# Mutating a minibinder against a plasmid stabilization protein

A phenylalanine sits on a short strand of our target, a plasmid stabilization protein from Verrucomicrobiota. Beside its ring, helices present hydrophobic side chains and a row of aspartates.

The target sequence: MTSSFQGSASVRVKFHRQVQADLDAILDKYDEVSPQLAAEFFDEFQSGLLKVAENPRFFHFDACGLRRCNFDRFPYHFLYDIRSDYARVWVIRHNRRDPAWGLKRF

The starting binder, 90 residues long: MKLRLVKSSARLAPPSDDDPRNRTLNGVPLVYLETEDGRERPYLLKSATVSDYDPDREQEAEIEIEEDDREYVLRARAFGDEIVSAELEE

A model of the two together, with the target as the first chain:
Amino acid sequence: MTSSFQGSASVRVKFHRQVQADLDAILDKYDEVSPQLAAEFFDEFQSGLLKVAENPRFFHFDACGLRRCNFDRFPYHFLYDIRSDYARVWVIRHNRRDPAWGLKRF
Amino acid sequence: MKLRLVKSSARLAPPSDDDPRNRTLNGVPLVYLETEDGRERPYLLKSATVSDYDPDREQEAEIEIEEDDREYVLRARAFGDEIVSAELEE
Repeated sequence: MTSSFQGSASVRVKFHRQVQADLDAILDKYDEVSPQLAAEFFDEFQSGLLKVAENPRFFHFDACGLRRCNFDRFPYHFLYDIRSDYARVWVIRHNRRDPAWGLKRF
Repeated sequence: MKLRLVKSSARLAPPSDDDPRNRTLNGVPLVYLETEDGRERPYLLKSATVSDYDPDREQEAEIEIEEDDREYVLRARAFGDEIVSAELEE
């Protein structure tokens, strides 16, 4: 199949194995404030992932060379790259964290 | 440990996929599980298998999640491309 990179069907989303731990730590933090806040963080994560799946080239590049999806209400982002038929999320990271954190996964 | 499915955003491909460890089709591979303490937590789906694919009937399935470098396998039921229930008791 020789689809154009803008006309491709949605892609699958995959995760580096350590992303679950990233998510757990963040959700635990917000759940201590309120379960509603943790739910809102997760909703933004899911919405960002859906946008990646529907249009993997939607988000801009981070300086590290991976694409970056910023959360709206939360000071977090996730980094991902594009393979031929899927996108891989490598890390969910706080905006103020060391920019090199999580890049060894890559 | 005890986990039970609350909802799933994942959709399952039939068993002849070119990525046998991740059988999602059009969803993101996320499941929302209830833990023993009644809290509902999202988990990233590592893989899923369906034992005997039939789009018109519920089928036995297994789903895998990962936490802290440990894999957990849940007994599951699938109907078509959806995970309709899943649980783990250890």

Every structure and binding verdict here is computed, not measured. Each candidate is built on the best design so far and compared with it, and all mutations are in the binder.

## E67→R

Strand residue E67 lies near a like charge, target D24. Is arginine predicted to strengthen or weaken binding?

Prediction: Neither; it stays about the same. R67 finds no steady partner, so E67 remains.

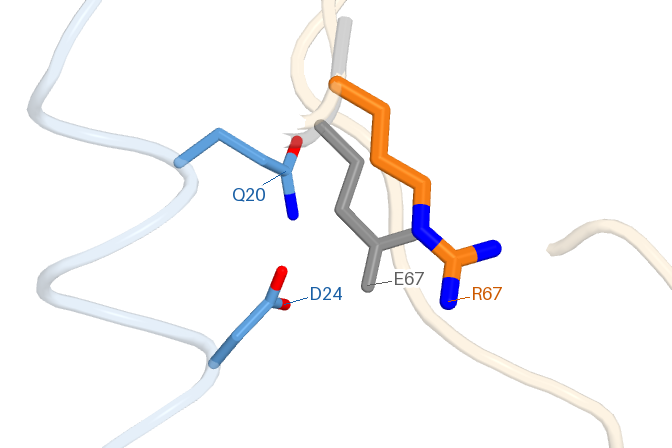
E67→R near target Q20 and D24, with the old side chain gray, the new one orange and target residues blue. Each close-up shows one of several predicted models, with close polar atoms joined by dashes; only those that persist from model to model count as bonds in the text.

## S9→L/L30→M

Loop residue S9 hydrogen-bonds to target Q46, while strand residue L30 rests against target F42 and Q46. Should this pair count as a gain-of-binding candidate?

Prediction: Yes, the computed gain is large, and both mutations are kept. L9 meets target F42, and M30 adds target F45 and L49. Flexible methionine may fit this hydrophobic face better, though neither mutation is tested alone.

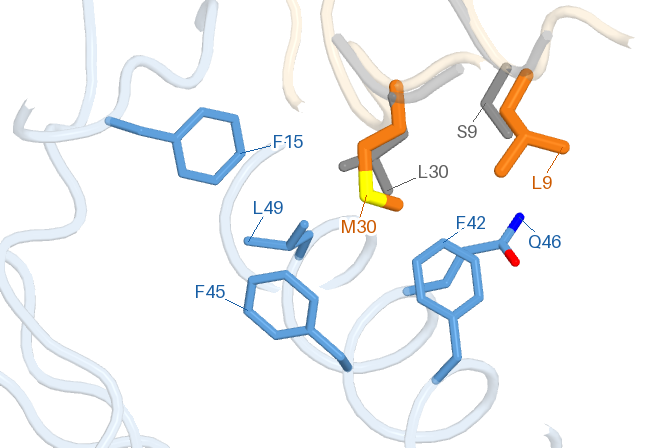
S9→L/L30→M with target F15, F42, F45, Q46 and L49.

## P29→E

Loop residue P29 touches V13 and F15 on the target strand. How does glutamate affect recognition?

Prediction: Modelled recognition improves, and E29 is kept. The binder shifts, E29 forms a salt bridge with target K14, and binder G27 and E29 both hydrogen-bond to target V13, backbone to backbone. Proline lacks a backbone NH, so replacing it plausibly allows this pairing.

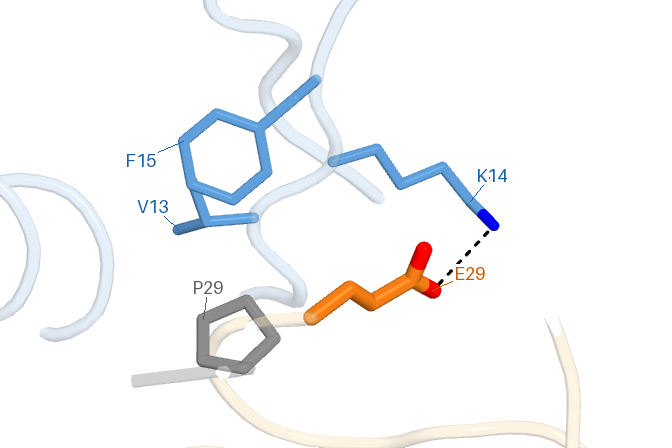
P29→E with target V13, K14 and F15.

## E29→W

E29 now holds target V13 and K14. Is the binder improved by tryptophan here?

Prediction: It appears not; predicted binding is far worse, so E29 stays. The binder cannot be placed reliably, perhaps because the bulky ring disturbs the backbone pairing.

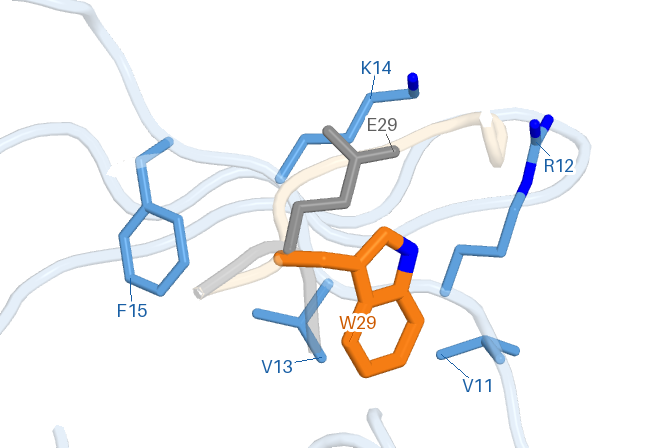
E29→W laid onto the earlier pose, beside target V11 through F15.

## M30→L/Y43→E

M30 lies against target F15, F42, F45 and L49, while strand residue Y43 grazes target Q20. Before this pair goes on an order sheet, does it hurt binding?

Prediction: Yes, predicted binding suffers badly, and the pair is dropped. No trustworthy complex emerges. Branched leucine may fit poorly, or the target's aspartates may repel the added glutamate.

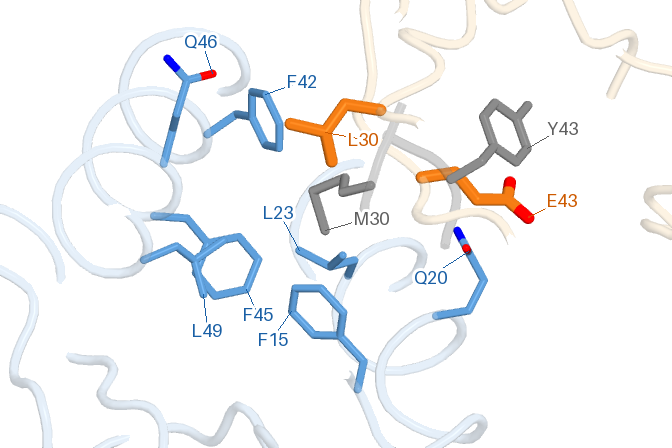
M30→L/Y43→E laid onto the earlier pose, with target F15, Q20, F42, F45 and L49.

## P42→A/L44→I

These strand residues both make backbone hydrogen bonds to target Q20. P42 also touches target L23, L27 and F42, and L44 touches target F15, R17 and V19. In which direction does binding move?

Prediction: Downward in the model, so neither is kept. The hydrogen bonds survive, but A42 loses target L23 and L27, and I44 loses target R17 and V19. Thinner packing is the likely cost.

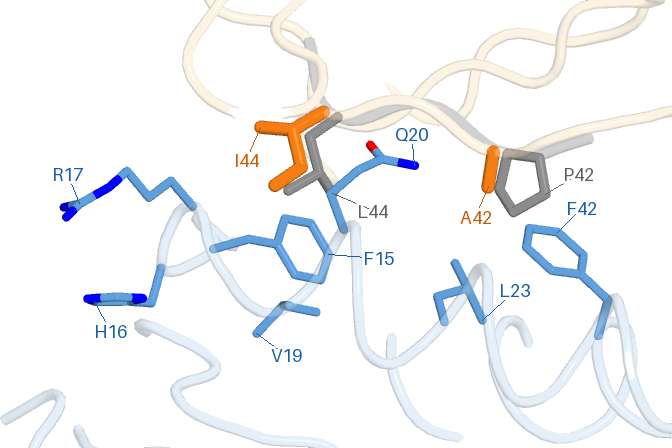
P42→A/L44→I with target F15, R17, V19, Q20, L23 and F42.

## V28→W/P42→W

Loop residue V28 nestles among target V13, F15 and L49, and P42 among target L23, L27 and F42. Are two tryptophans predicted to strengthen or weaken binding?

Prediction: To weaken it greatly, and both are discarded. W28 sits against target Q46, L49 and L50, the binder shifts, and E29 loses its bonds to target V13 and K14. The rings probably need more room than these sites offer.

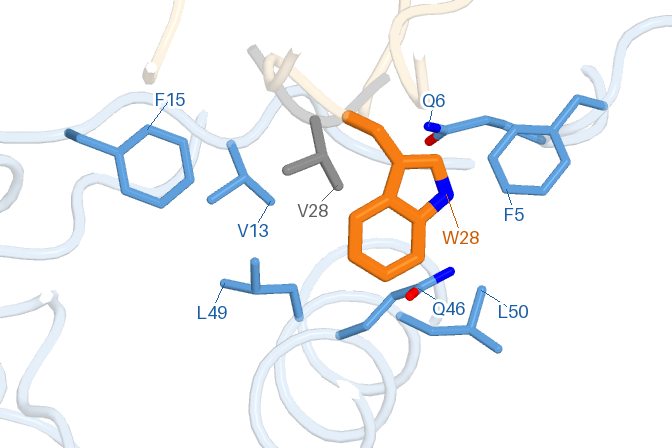
V28→W with target V13, F15, Q46, L49 and L50.

## L9→Q/V28→Y

L9 now leans on target Q46, and V28 on target V13, F15 and L49. Is this a gain-of-binding candidate?

Prediction: No, the computed loss is large, and it is set aside. With no dependable pose, crowding by tyrosine is only a guess.

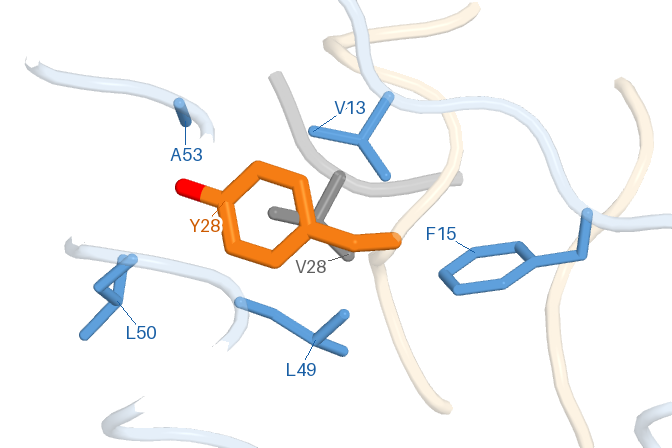
V28→Y with target V13, F15, L49, L50 and A53.

## N26→E/S51→N

Both sit in loops: N26 brushes target R12, and S51 has no steady partner. What happens to recognition?

Prediction: It improves in the model, and both carry forward. E26 still only brushes target R12 and N51 gains nothing, so the contacts leave this unexplained.

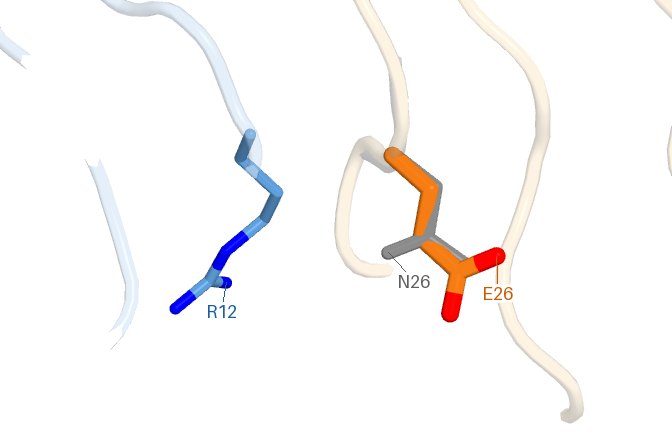
N26→E beside target R12.

## L44→V/T49→S

L44 covers target F15, R17, V19 and Q20, while T49, on the next strand, makes no lasting contact. Do smaller side chains improve the binder?

Prediction: It appears not; expected binding hardly changes, and neither is adopted. V44 retains target F15 and the backbone bond to target Q20, which may suffice. Isoleucine retains them too, casting suspicion on P42→A in the earlier pair.

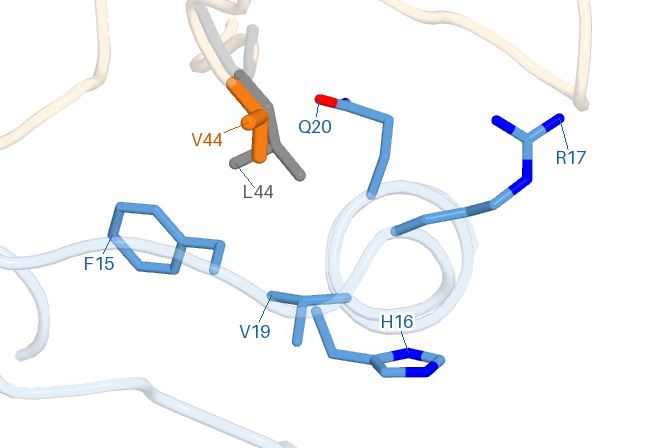
L44→V with target F15, R17, V19 and Q20.

## E40→I/Y72→R

Neither strand residue touches the target steadily. Would ordering this pair cost us binding?

Prediction: No, it is predicted to help, and both are kept. I40 only grazes target F42, but binder E66 gains target Q20, and binder E67 and D68 no longer crowd target D24. A less negative binder may suit the acidic helix.

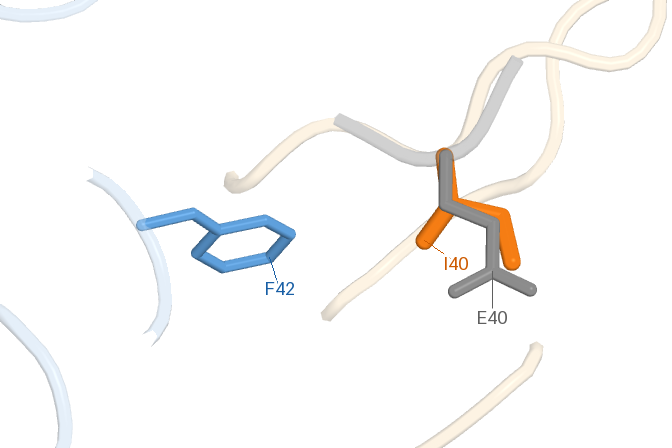
E40→I beside target F42.

## E29→M

E29 pairs with target V13's backbone and target K14's charge. Which way does methionine move binding?

Prediction: There is no clear computed change, so E29 stays. M29 keeps the backbone bond and lies against target R12 and K14, suggesting that the salt bridge is replaceable.

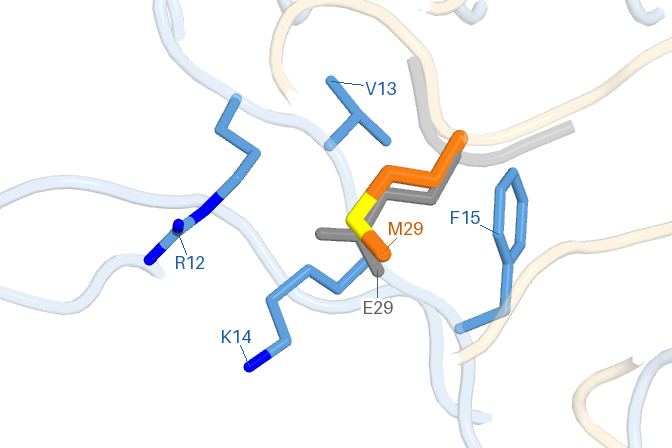
E29→M with target R12, V13, K14 and F15.

## R39→P/L44→F

Strand residue R39 forms a salt bridge with target D31, and L44 sits between target F15 and Q20. Should we expect stronger or weaker binding?

Prediction: Much weaker, and the pair is dropped. P39 loses the salt bridge, while F44 reaches target L23 but loses the backbone bond to target Q20. Proline or the larger ring could be displacing the strand.

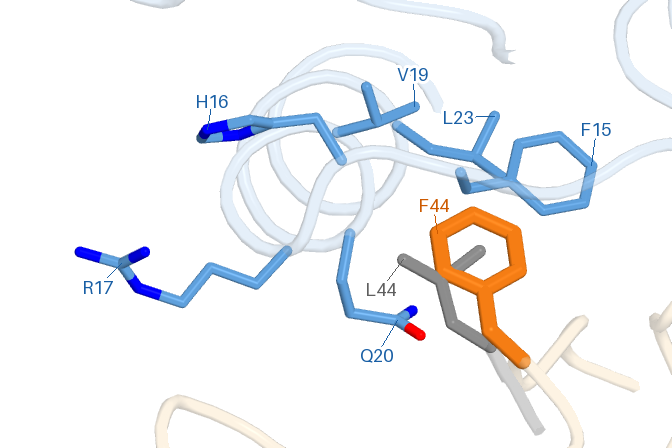
L44→F with target F15, V19, Q20 and L23.

## R41→M/L44→M

Strand residue R41 lies on target L27 and forms salt bridges with target D28 and D31. L44 covers target F15, R17, V19 and Q20. Do two methionines bring a gain?

Prediction: No, modelled binding falls, and neither is kept. M41 touches target D24 and L27 without salt bridges, and M44 loses target R17. The missing charge seems the likelier cause.

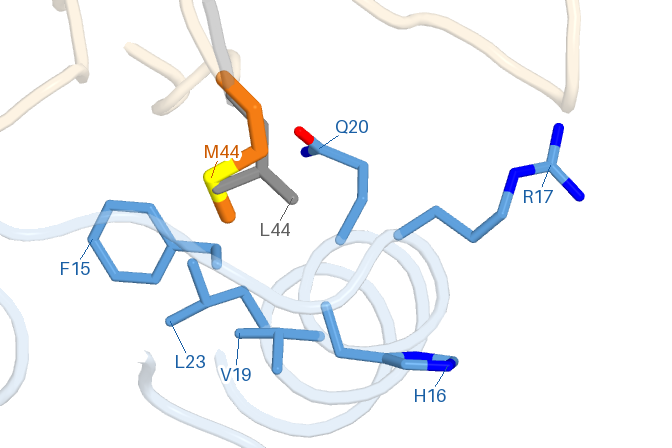
L44→M with target F15, R17, V19 and Q20.

## R41→S/K46→F

R41 engages target L27, D28 and D31, while strand residue K46 skims target F15 and R17. How does recognition respond?

Prediction: It suffers greatly in the model, so both are discarded. S41 has no steady contact, and binder F46 rests on target R17. Losing two positive charges probably matters beside an acidic helix.

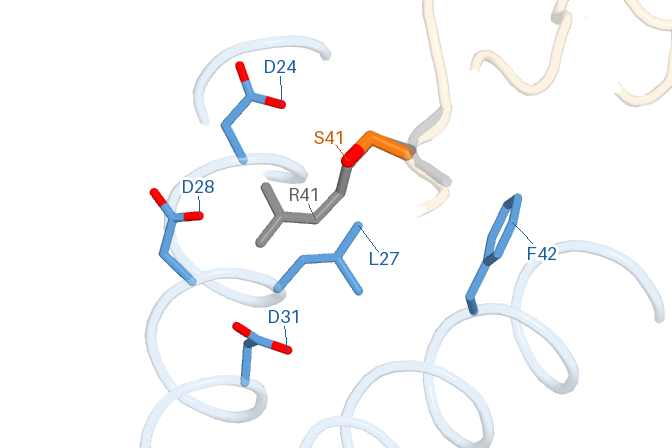
R41→S with target D24, L27, D28 and D31.

## E29→W/E66→Q

E29 forms a salt bridge with target K14, as strand residue E66 does with target R17. Is this candidate an improvement?

Prediction: Apparently not; computed binding drops sharply, and it is set aside. W29 touches target V13 and K14, and Q66 touches target R17, but both salt bridges and position 29's backbone bond vanish. Given its earlier result, tryptophan alone could explain this.

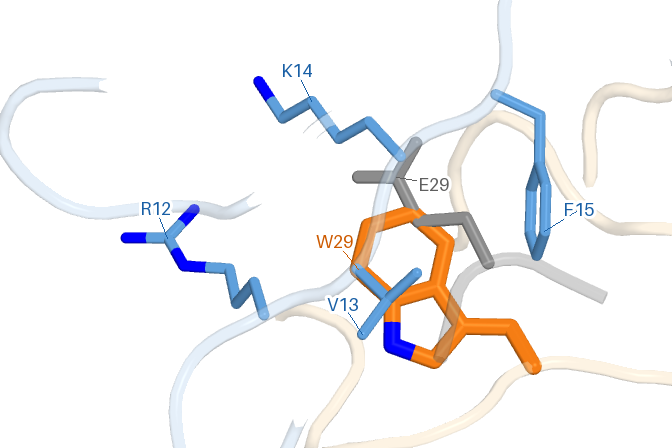
E29→W with target R12, V13, K14 and F15.

## L9→A/Y43→M

L9 contacts target Q46, and Y43 lightly touches target Q20. Before ordering, should we expect any harm?

Prediction: No, the pair is essentially neutral, and is not adopted. A9 loses its contact, and M43 stays peripheral. This hints that M30 matters more than L9 in their shared gain.

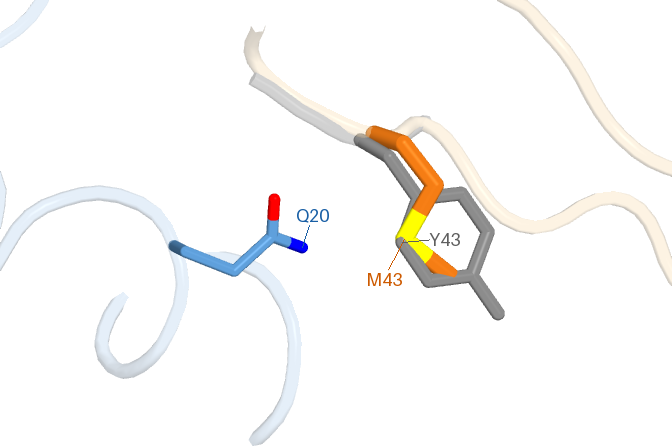
Y43→M beside target Q20.

## V28→D/P42→G

V28 contacts target V13, F15 and L49, and P42 contacts target L23, L27 and F42. Where does binding go?

Prediction: Steeply downward in the model, and both are dropped. No reliable pose remains. Aspartate probably pays for burying its charge, while glycine offers no side chain to pack.

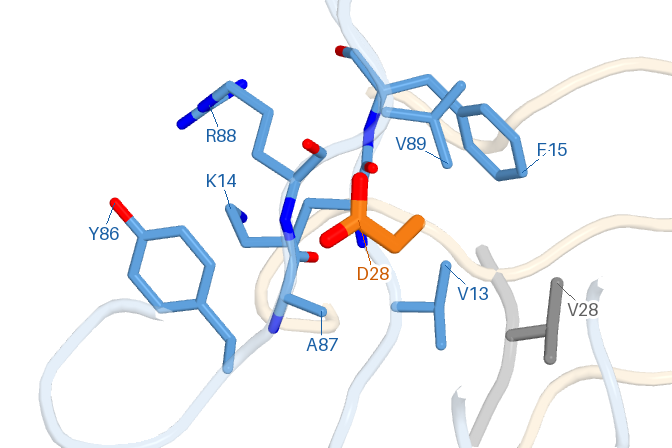
V28→D laid onto the earlier pose, near target V13, K14 and F15.

## The final design and what this target wants

The best design overall carries S9→L/N26→E/P29→E/L30→M/E40→I/S51→N/Y72→R. Its interface is confidently modelled, and its predicted binding is far better than the starting binder's.

Its sequence: MKLRLVKSLARLAPPSDDDPRNRTLEGVEMVYLETEDGRIRPYLLKSATVNDYDPDREQEAEIEIEEDDRERVLRARAFGDEIVSAELEE

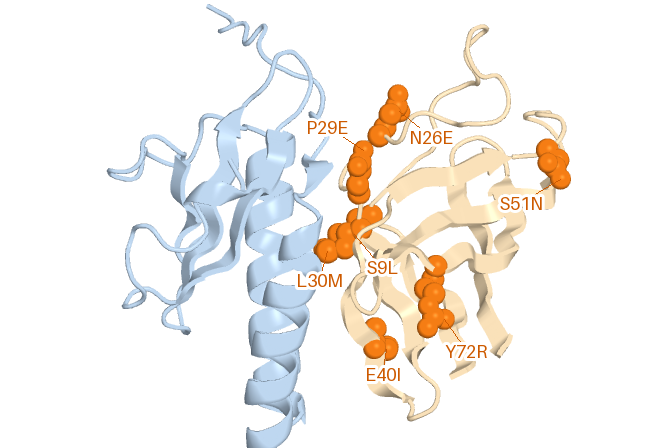
The final complex, with the target pale blue, the binder pale orange and mutated side chains as orange spheres.

The predictions favor modestly sized hydrophobic residues at the center: binder V28 and M30 against target F15 and L49, and binder P42 against target L23, L27 and F42. Binder position 44 suits leucine or valine, touching target F15 while its backbone bonds to target Q20. Position 29 suits glutamate or methionine, both of which allow backbone pairing with target V13.

Around that center, they favor complementary charges: binder R39 and R41 facing target D28 and D31, and binder E66 facing target R17. Avoid tryptophan at binder position 29. Paired mutations also argue against large rings at 28, 42 or 44, a charge at 28, shrinking P42, and giving up either interface arginine.